Editing a nanobody against a putative quinol monooxygenase

The target is a putative quinol monooxygenase from Alphaproteobacteria.

Target sequence: MLIAIVDFHVAAEDRQAAIDFLMDEAPAITAMPGNRGHRVVTNAGTDTHVGLIHEWETPDAFAAYLASPVFSRSGETLRPMMTAPPTSRRLVAEPHDDSAA

Starting nanobody, numbered sequentially rather than by an antibody scheme: DVQLVESGGGLVHPGGSLRLSCAASGRTFSIKIMGWFRQAPGKDREFVAAISLSSGYTYYADSVQGRFTISRDNDKNSVYLQMNSLKPEDTAVYYCAAMERYARPRKEENYDYWGRGTQVTVSS

Predicted complex (target, then binder):
């Protein structure tokens, strides 16, 4: 499983517009082959942060997303709001027994 | 396309209240954000308030924060601006505006559709 974690910053006055955009596009992304999760997050201690967590079955499914018109439209919409380049961490992970306490 | 029609403007004494309405018609399903701008004689048009039609989140200019309230009725494709504690400097033509994408709501260049405006006059 691939986990993509994206973090970026916008002016505080623009943050909700970025969040609303990401929520509006979520159905198109969750419908893509191999998508297993889509979450929009914020850091509690700041009013400028927007984060995005995707879960993909395979690196190939993630690559297909990156090549899609959906990804291109996201960049075109969000880049004018960003105050600095976004960061993206891509982790290959296997589920660990989360209920094994 | 989209047409926007404002109503509710008029003459009021300082400290009074007015409620502006804006009804959208046409391809309204594409509208993401609606807002209000105003232009006083001899001045540039300035942002007043906006609301996201999906989240209901509201945006205000500093000069109206706490005195004006924007609200929406999605079933009627309408937004409202409740203006309380009106001051002579609030005198302007008020324009309704709408945009088809989520972008910075304070930037007038992001709005695709504009109403013809309604006059608000605050005078003693």
């Amino acid at each position: 499983m691939l986990i993509a974690i994206v973090d970026f910053h916008v002016a505080a006055e623009d943050r909700q517009a970025a969040i609303d955009f990401l929520m509006d596009e979520a159905p198109a992304i969750t419908a893509m082959p191999g998508n297993r999760g889509h979450r929009v997050v914020t850091n509690a201690g700041t009013d400028t942060h927007v984060g995005l967590i995707h879960e993909w079955e395979t690196p190939d499914a993630f690559a297909a997303y990156l090549a899609s018109p959906v990804f291109s439209r996201s960049g075109e919409t969000l880049r004018p709001m960003m105050t600095a380049p976004p960061t993206s961490r891509r982790l290959v992970a296997e589920p660990h027994d989360d209920s094994a306490a | 396309d989209v047409q926007l029609v404002e109503s509710g403007g008029g003459l009021v004494h300082p400290g009074g209240s007015l409620r502006l309405s804006c009804a959208a018609s046409g391809r309204t399903f594409s509208i993401k954000i609606m807002g209000w701008f105003r232009q006083a004689p001899g001045k540039d048009r300035e942002f007043v308030a906006a609301i996201s039609l999906s989240s209901g989140y509201t945006y205000y200019a500093d000069s109206v924060q706490g005195r004006f309230t924007i609200s929406r009725d999605n079933d009627k494709n309408s937004v409202y601006l409740q203006m309380n504690s009106l001051k002579p400097e609030d005198t302007a033509v008020y324009y309704c505006a709408a945009m088809e994408r989520y972008a910075r709501p304070r930037k007038e260049e992001n709005y695709d559709y504009w109403g013809r405006g309604t006059q608000v006059t605050v005078s003693s």

All structures and binding effects here are computed, and only experiments could confirm them.

The binder's Y59, in CDR2, hydrogen bonds to the backbone of target A17. What happens when Y59G removes its side chain?

Prediction: Computed binding goes up. G59 makes no lasting contact, but the binder's P105 now rests against A17. The tyrosine may have held the nanobody in a less favorable position. This variant becomes the parent sequence, on which further edits are made.

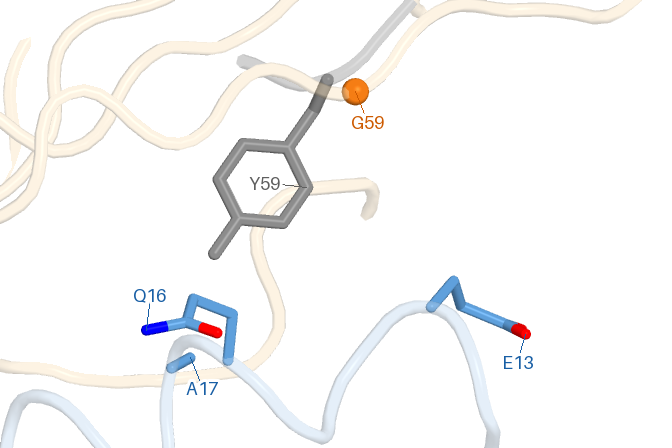
Y59G near target E13, Q16 and A17, with the old side chain gray, the new one orange and target residues blue. Here and below, any dashes link polar atoms that lie close in one sampled model; only those that persist from model to model count as bonds in the text.

In CDR3, the binder's R106 lies against target E13. What does R106H do?

Prediction: Computed binding goes down sharply, and the variant has no reliable placement on the target. Histidine is shorter and mostly neutral, so it may lack the reach or charge that suits this glutamate. The parent sequence is kept.

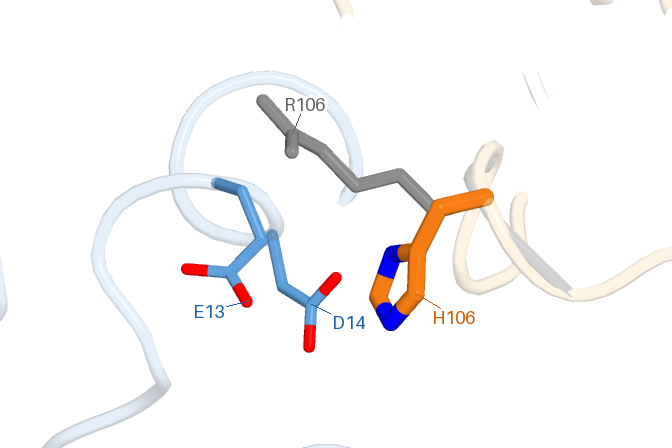
R106H with target E13 and D14.

Nearby, the binder's R104 packs against target D14 and forms a salt bridge with it. How does R104S fare?

Prediction: Computed binding goes down, so R104 stays. Serine hydrogen bonds to D14, but the salt bridge is gone, as is the contact between binder P105 and target A17. A small neutral group probably cannot replace both the charge pairing and the packing.

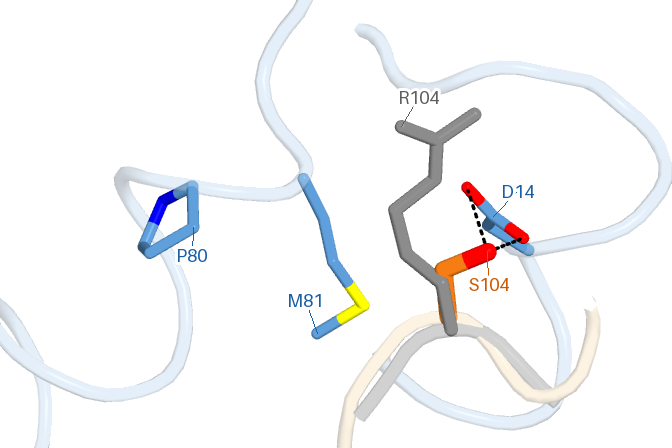
R104S with target D14, P80 and M81.

The binder's S54, in CDR2, only grazes target D20. What follows from S54K?

Prediction: Computed binding goes down, and the edit is dropped. K54 forms a salt bridge with target D24, and binder R104 gains contact with target M81, so the contacts do not explain the decline. Possibly the lysine competes with the binder's K32, which already pairs with D24.

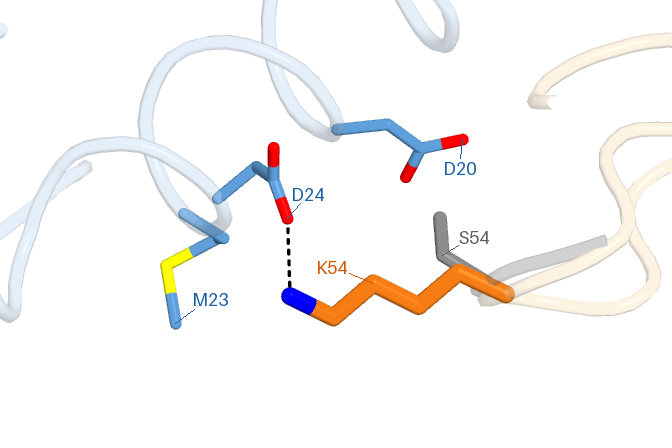
S54K with target D20, M23 and D24.

The ring of the binder's Y102, in CDR3, sits against D20, F21 and D24 on a target helix. What is the effect of Y102Q?

Prediction: Computed binding goes down steeply, with no dependable model of the complex. Glutamine can still make hydrogen bonds, but it probably cannot cover these three residues as a flat ring does. The tyrosine remains.

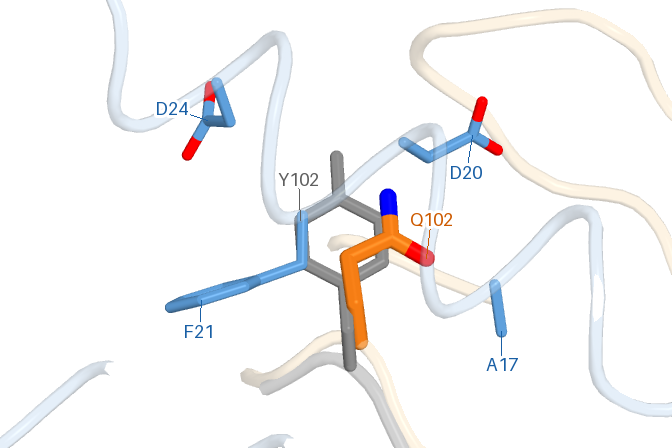
Y102Q overlaid on the parent's pose, with target A17, D20, F21 and D24.

What if Y102M offers methionine to the same target patch of D20, F21 and D24?

Prediction: Here too, computed binding goes down a long way, and the binder's position becomes uncertain. Methionine might suit F21 chemically, but hydrophobicity without a rigid ring seems insufficient. The parent sequence is unchanged.

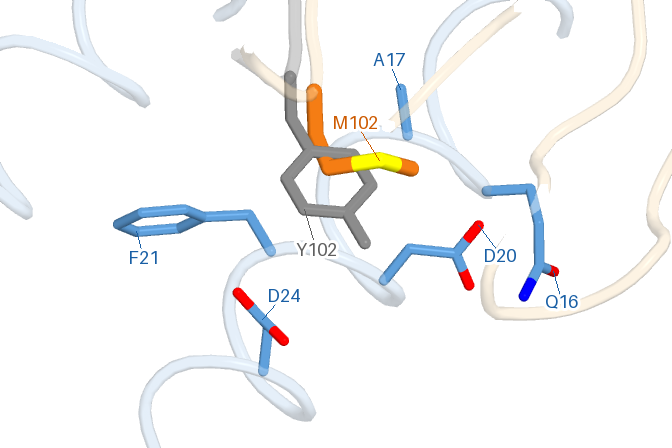
Y102M overlaid on the parent's pose, with target Q16, A17, D20, F21 and D24.

The binder's S55, in CDR2, hydrogen bonds to target D20. How does the design respond to S55V?

Prediction: Computed binding goes down markedly, and no trustworthy bound arrangement emerges. Valine has no hydroxyl to offer the aspartate, and its branched, nonpolar side chain may crowd that charged group. S55 is retained.

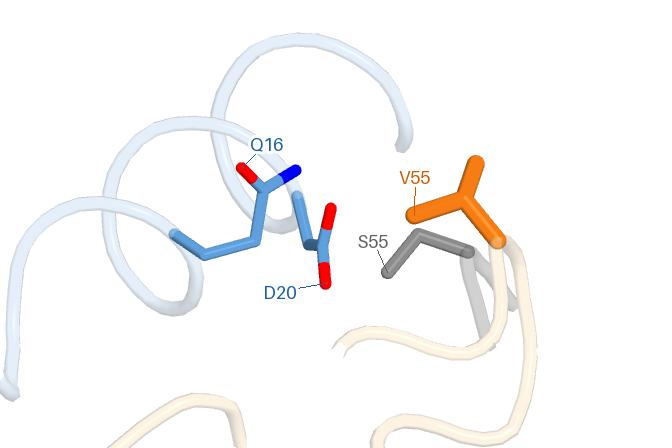
S55V overlaid on the parent's pose, with target Q16 and D20.

Back at the binder's R106, which touches target E13, what comes of R106V?

Prediction: Computed binding goes down by a wide margin, leaving the docking in doubt. Valine is short and uncharged. Together with the histidine result, this suggests that a long, positive side chain matters beside E13, and arginine stays.

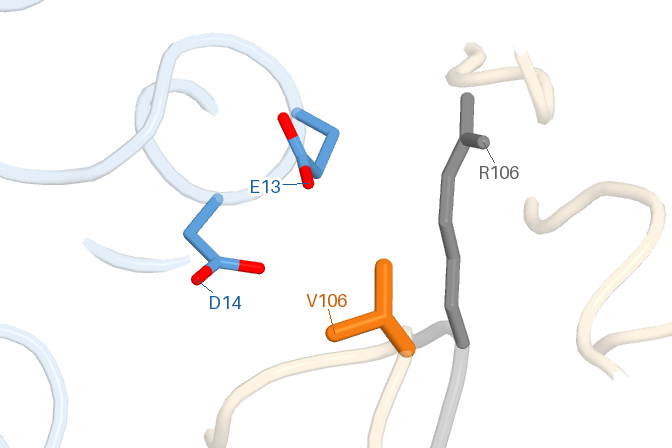
R106V with target E13 and D14.

Y102N replaces the binder's ring against target D20, F21 and D24 with a short amide. What is the result?

Prediction: Computed binding goes down heavily, and the complex cannot be modelled with confidence. Asparagine has even less surface than glutamine and probably leaves much of the patch uncovered. The edit is set aside.

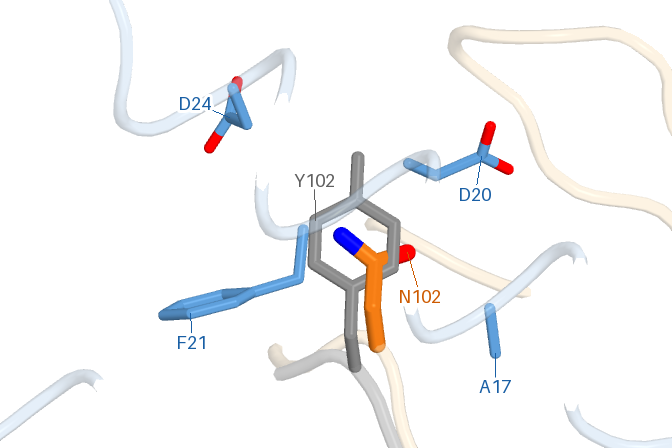
Y102N overlaid on the parent's pose, with target A17, D20, F21 and D24.

Y102F keeps the ring that meets target D20, F21 and D24 and removes only its hydroxyl. Where does that leave the binder?

Prediction: Computed binding goes down, though less than with the other replacements here. F102 packs against the same three residues, while binder R104 picks up target M81 and binder P105 loses target A17. The ring appears to preserve the pose, and the hydroxyl may help beside the aspartates. Y102 stays.

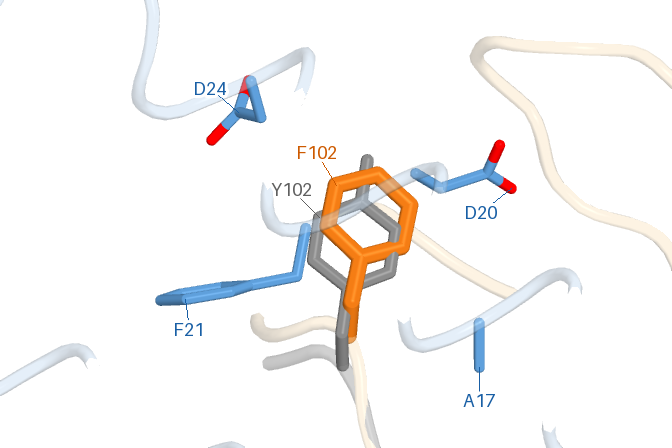
Y102F with target A17, D20, F21 and D24.

The binder's P105, in CDR3, rests on target A17. What does P105I bring?

Prediction: Computed binding goes down greatly. I105 instead packs against target E13, and its backbone hydrogen bonds to target D14. These contacts do not account for the loss, but proline's rigidity may hold the loop in shape between R104 and R106. The proline is kept.

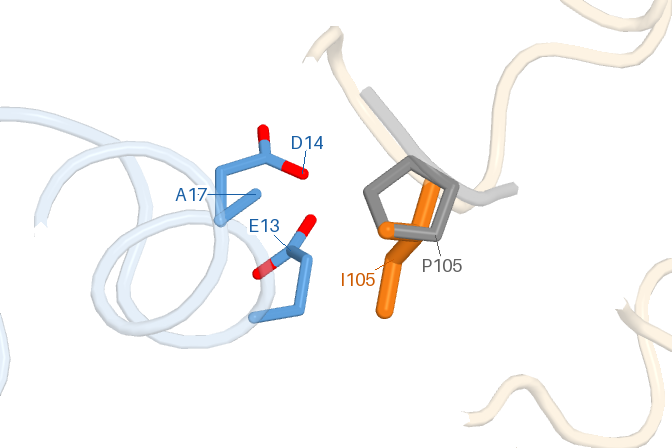
P105I with target E13, D14 and A17.

In CDR2, the binder's Y57 leans on target Q16. How does Y57R turn out?

Prediction: Computed binding goes down sharply, with no convincing placement of the nanobody. Although the surrounding target surface is acidic, Q16 is neutral and may be better served by a flat ring than a flexible, charged chain. The parent sequence stands.

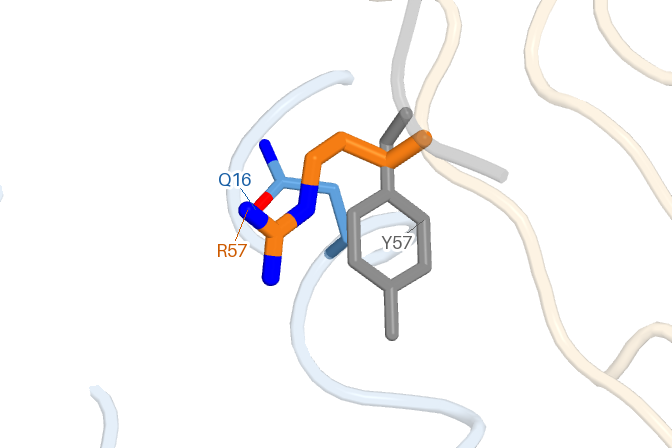
Y57R with target Q16.

The binder's A103, in CDR3, makes only faint contact with target A17 and M81. What happens with the longer side chain of A103M?

Prediction: Computed binding goes down severely, and the bound position is unresolved. There may be too little room for methionine, which could push the loop and the neighboring Y102 away from the target. Alanine stays.

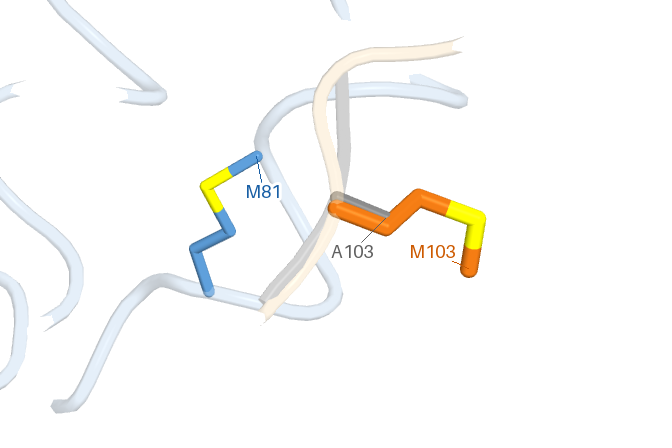
A103M overlaid on the parent's pose, with target M81.

Y102K puts a positive charge where the binder's tyrosine contacts target D20, F21 and D24. What does that do?

Prediction: Computed binding goes down substantially, again without a reliable pose. Lysine could in principle pair with either aspartate, but every nonaromatic replacement tried here fares much worse than tyrosine, suggesting that shape matters more than charge. The edit is not kept.

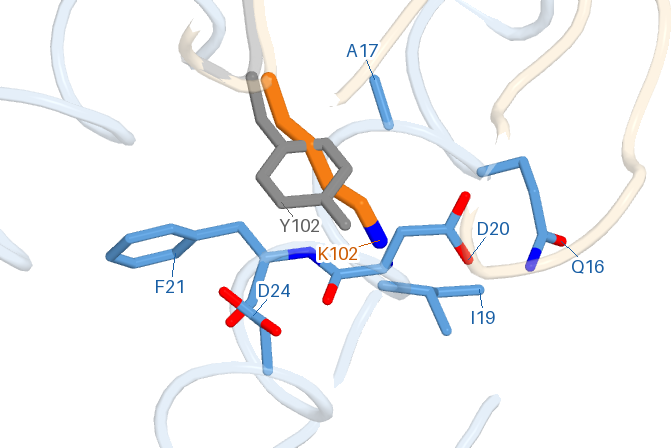
Y102K overlaid on the parent's pose, with target Q16, A17, I19, D20, F21 and D24.

Returning to the binder's S54 and its light touch on target D20, what is the effect of S54Y?

Prediction: Computed binding goes up sharply. Y54 packs against target D20, M23 and D24 and hydrogen bonds to the backbone of M23, while binder Y102 gains a hydrogen bond to D24. The ring probably covers helix surface that serine left bare, something lysine's salt bridge could not match. This variant becomes the parent sequence.

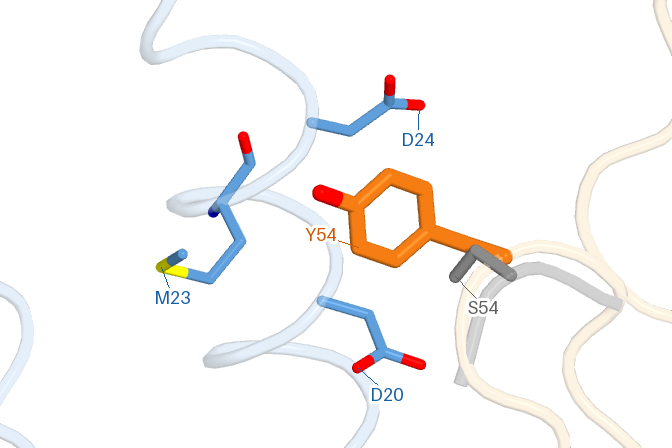
S54Y with target D20, M23 and D24.

The binder's G59, in CDR2, has no stable contact with the target. What changes with G59W?

Prediction: Computed binding goes up, and the edit is carried forward. W59 packs against target Q16 and A17 and hydrogen bonds to the backbone of E13. Since glycine outdoes the original tyrosine and tryptophan outdoes glycine, size alone cannot explain this position. The indole probably fits the helix in a way tyrosine does not.

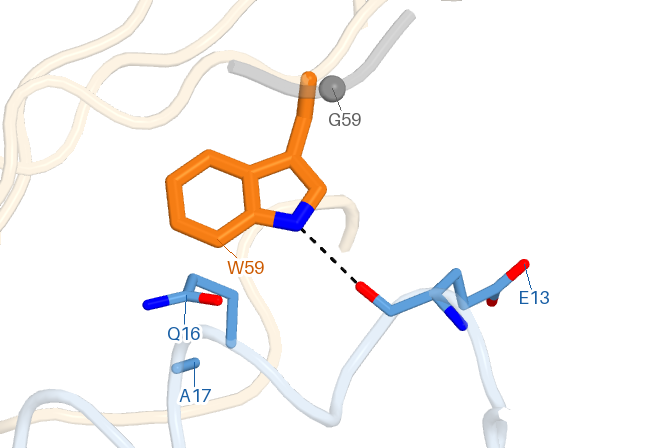
G59W with target E13, Q16 and A17.

The best design differs from the start by S54Y and Y59W, the latter reached through glycine. Its computed binding is far stronger than the start's, and its interface is modelled with confidence.

Best sequence: DVQLVESGGGLVHPGGSLRLSCAASGRTFSIKIMGWFRQAPGKDREFVAAISLYSGYTWYADSVQGRFTISRDNDKNSVYLQMNSLKPEDTAVYYCAAMERYARPRKEENYDYWGRGTQVTVSS

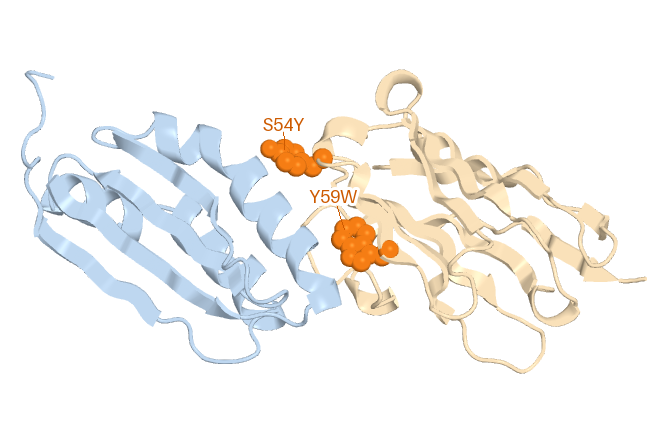
The whole final complex, with the target pale blue, the binder pale orange and side chains that differ from the start as orange spheres.

On this target, the predictions favor aromatic rings laid along the acidic, helical surface from E13 to D24. The binder's Y102 covers target D20, F21 and D24, Y54 extends coverage to M23, Y57 meets Q16, and W59 lies over Q16 and A17. Rings that also hydrogen bond do well at 54, 59 and 102.

Around these rings, the predictions favor keeping the binder's R104 at target D14, R106 at E13 and the hydroxyl of S55 at D20, with a small A103 and a rigid P105 in CDR3. Binder S52 also hydrogen bonds to D20 and K32 pairs with D24, though neither is tested by an edit.

The predictions argue against removing the ring at binder position 102, shortening the arginines at 104 and 106, or placing larger nonpolar side chains at 55, 103 or 105. They also argue against adding positive charge simply because the target is acidic: at 54, 57 and 102, computed binding goes down each time.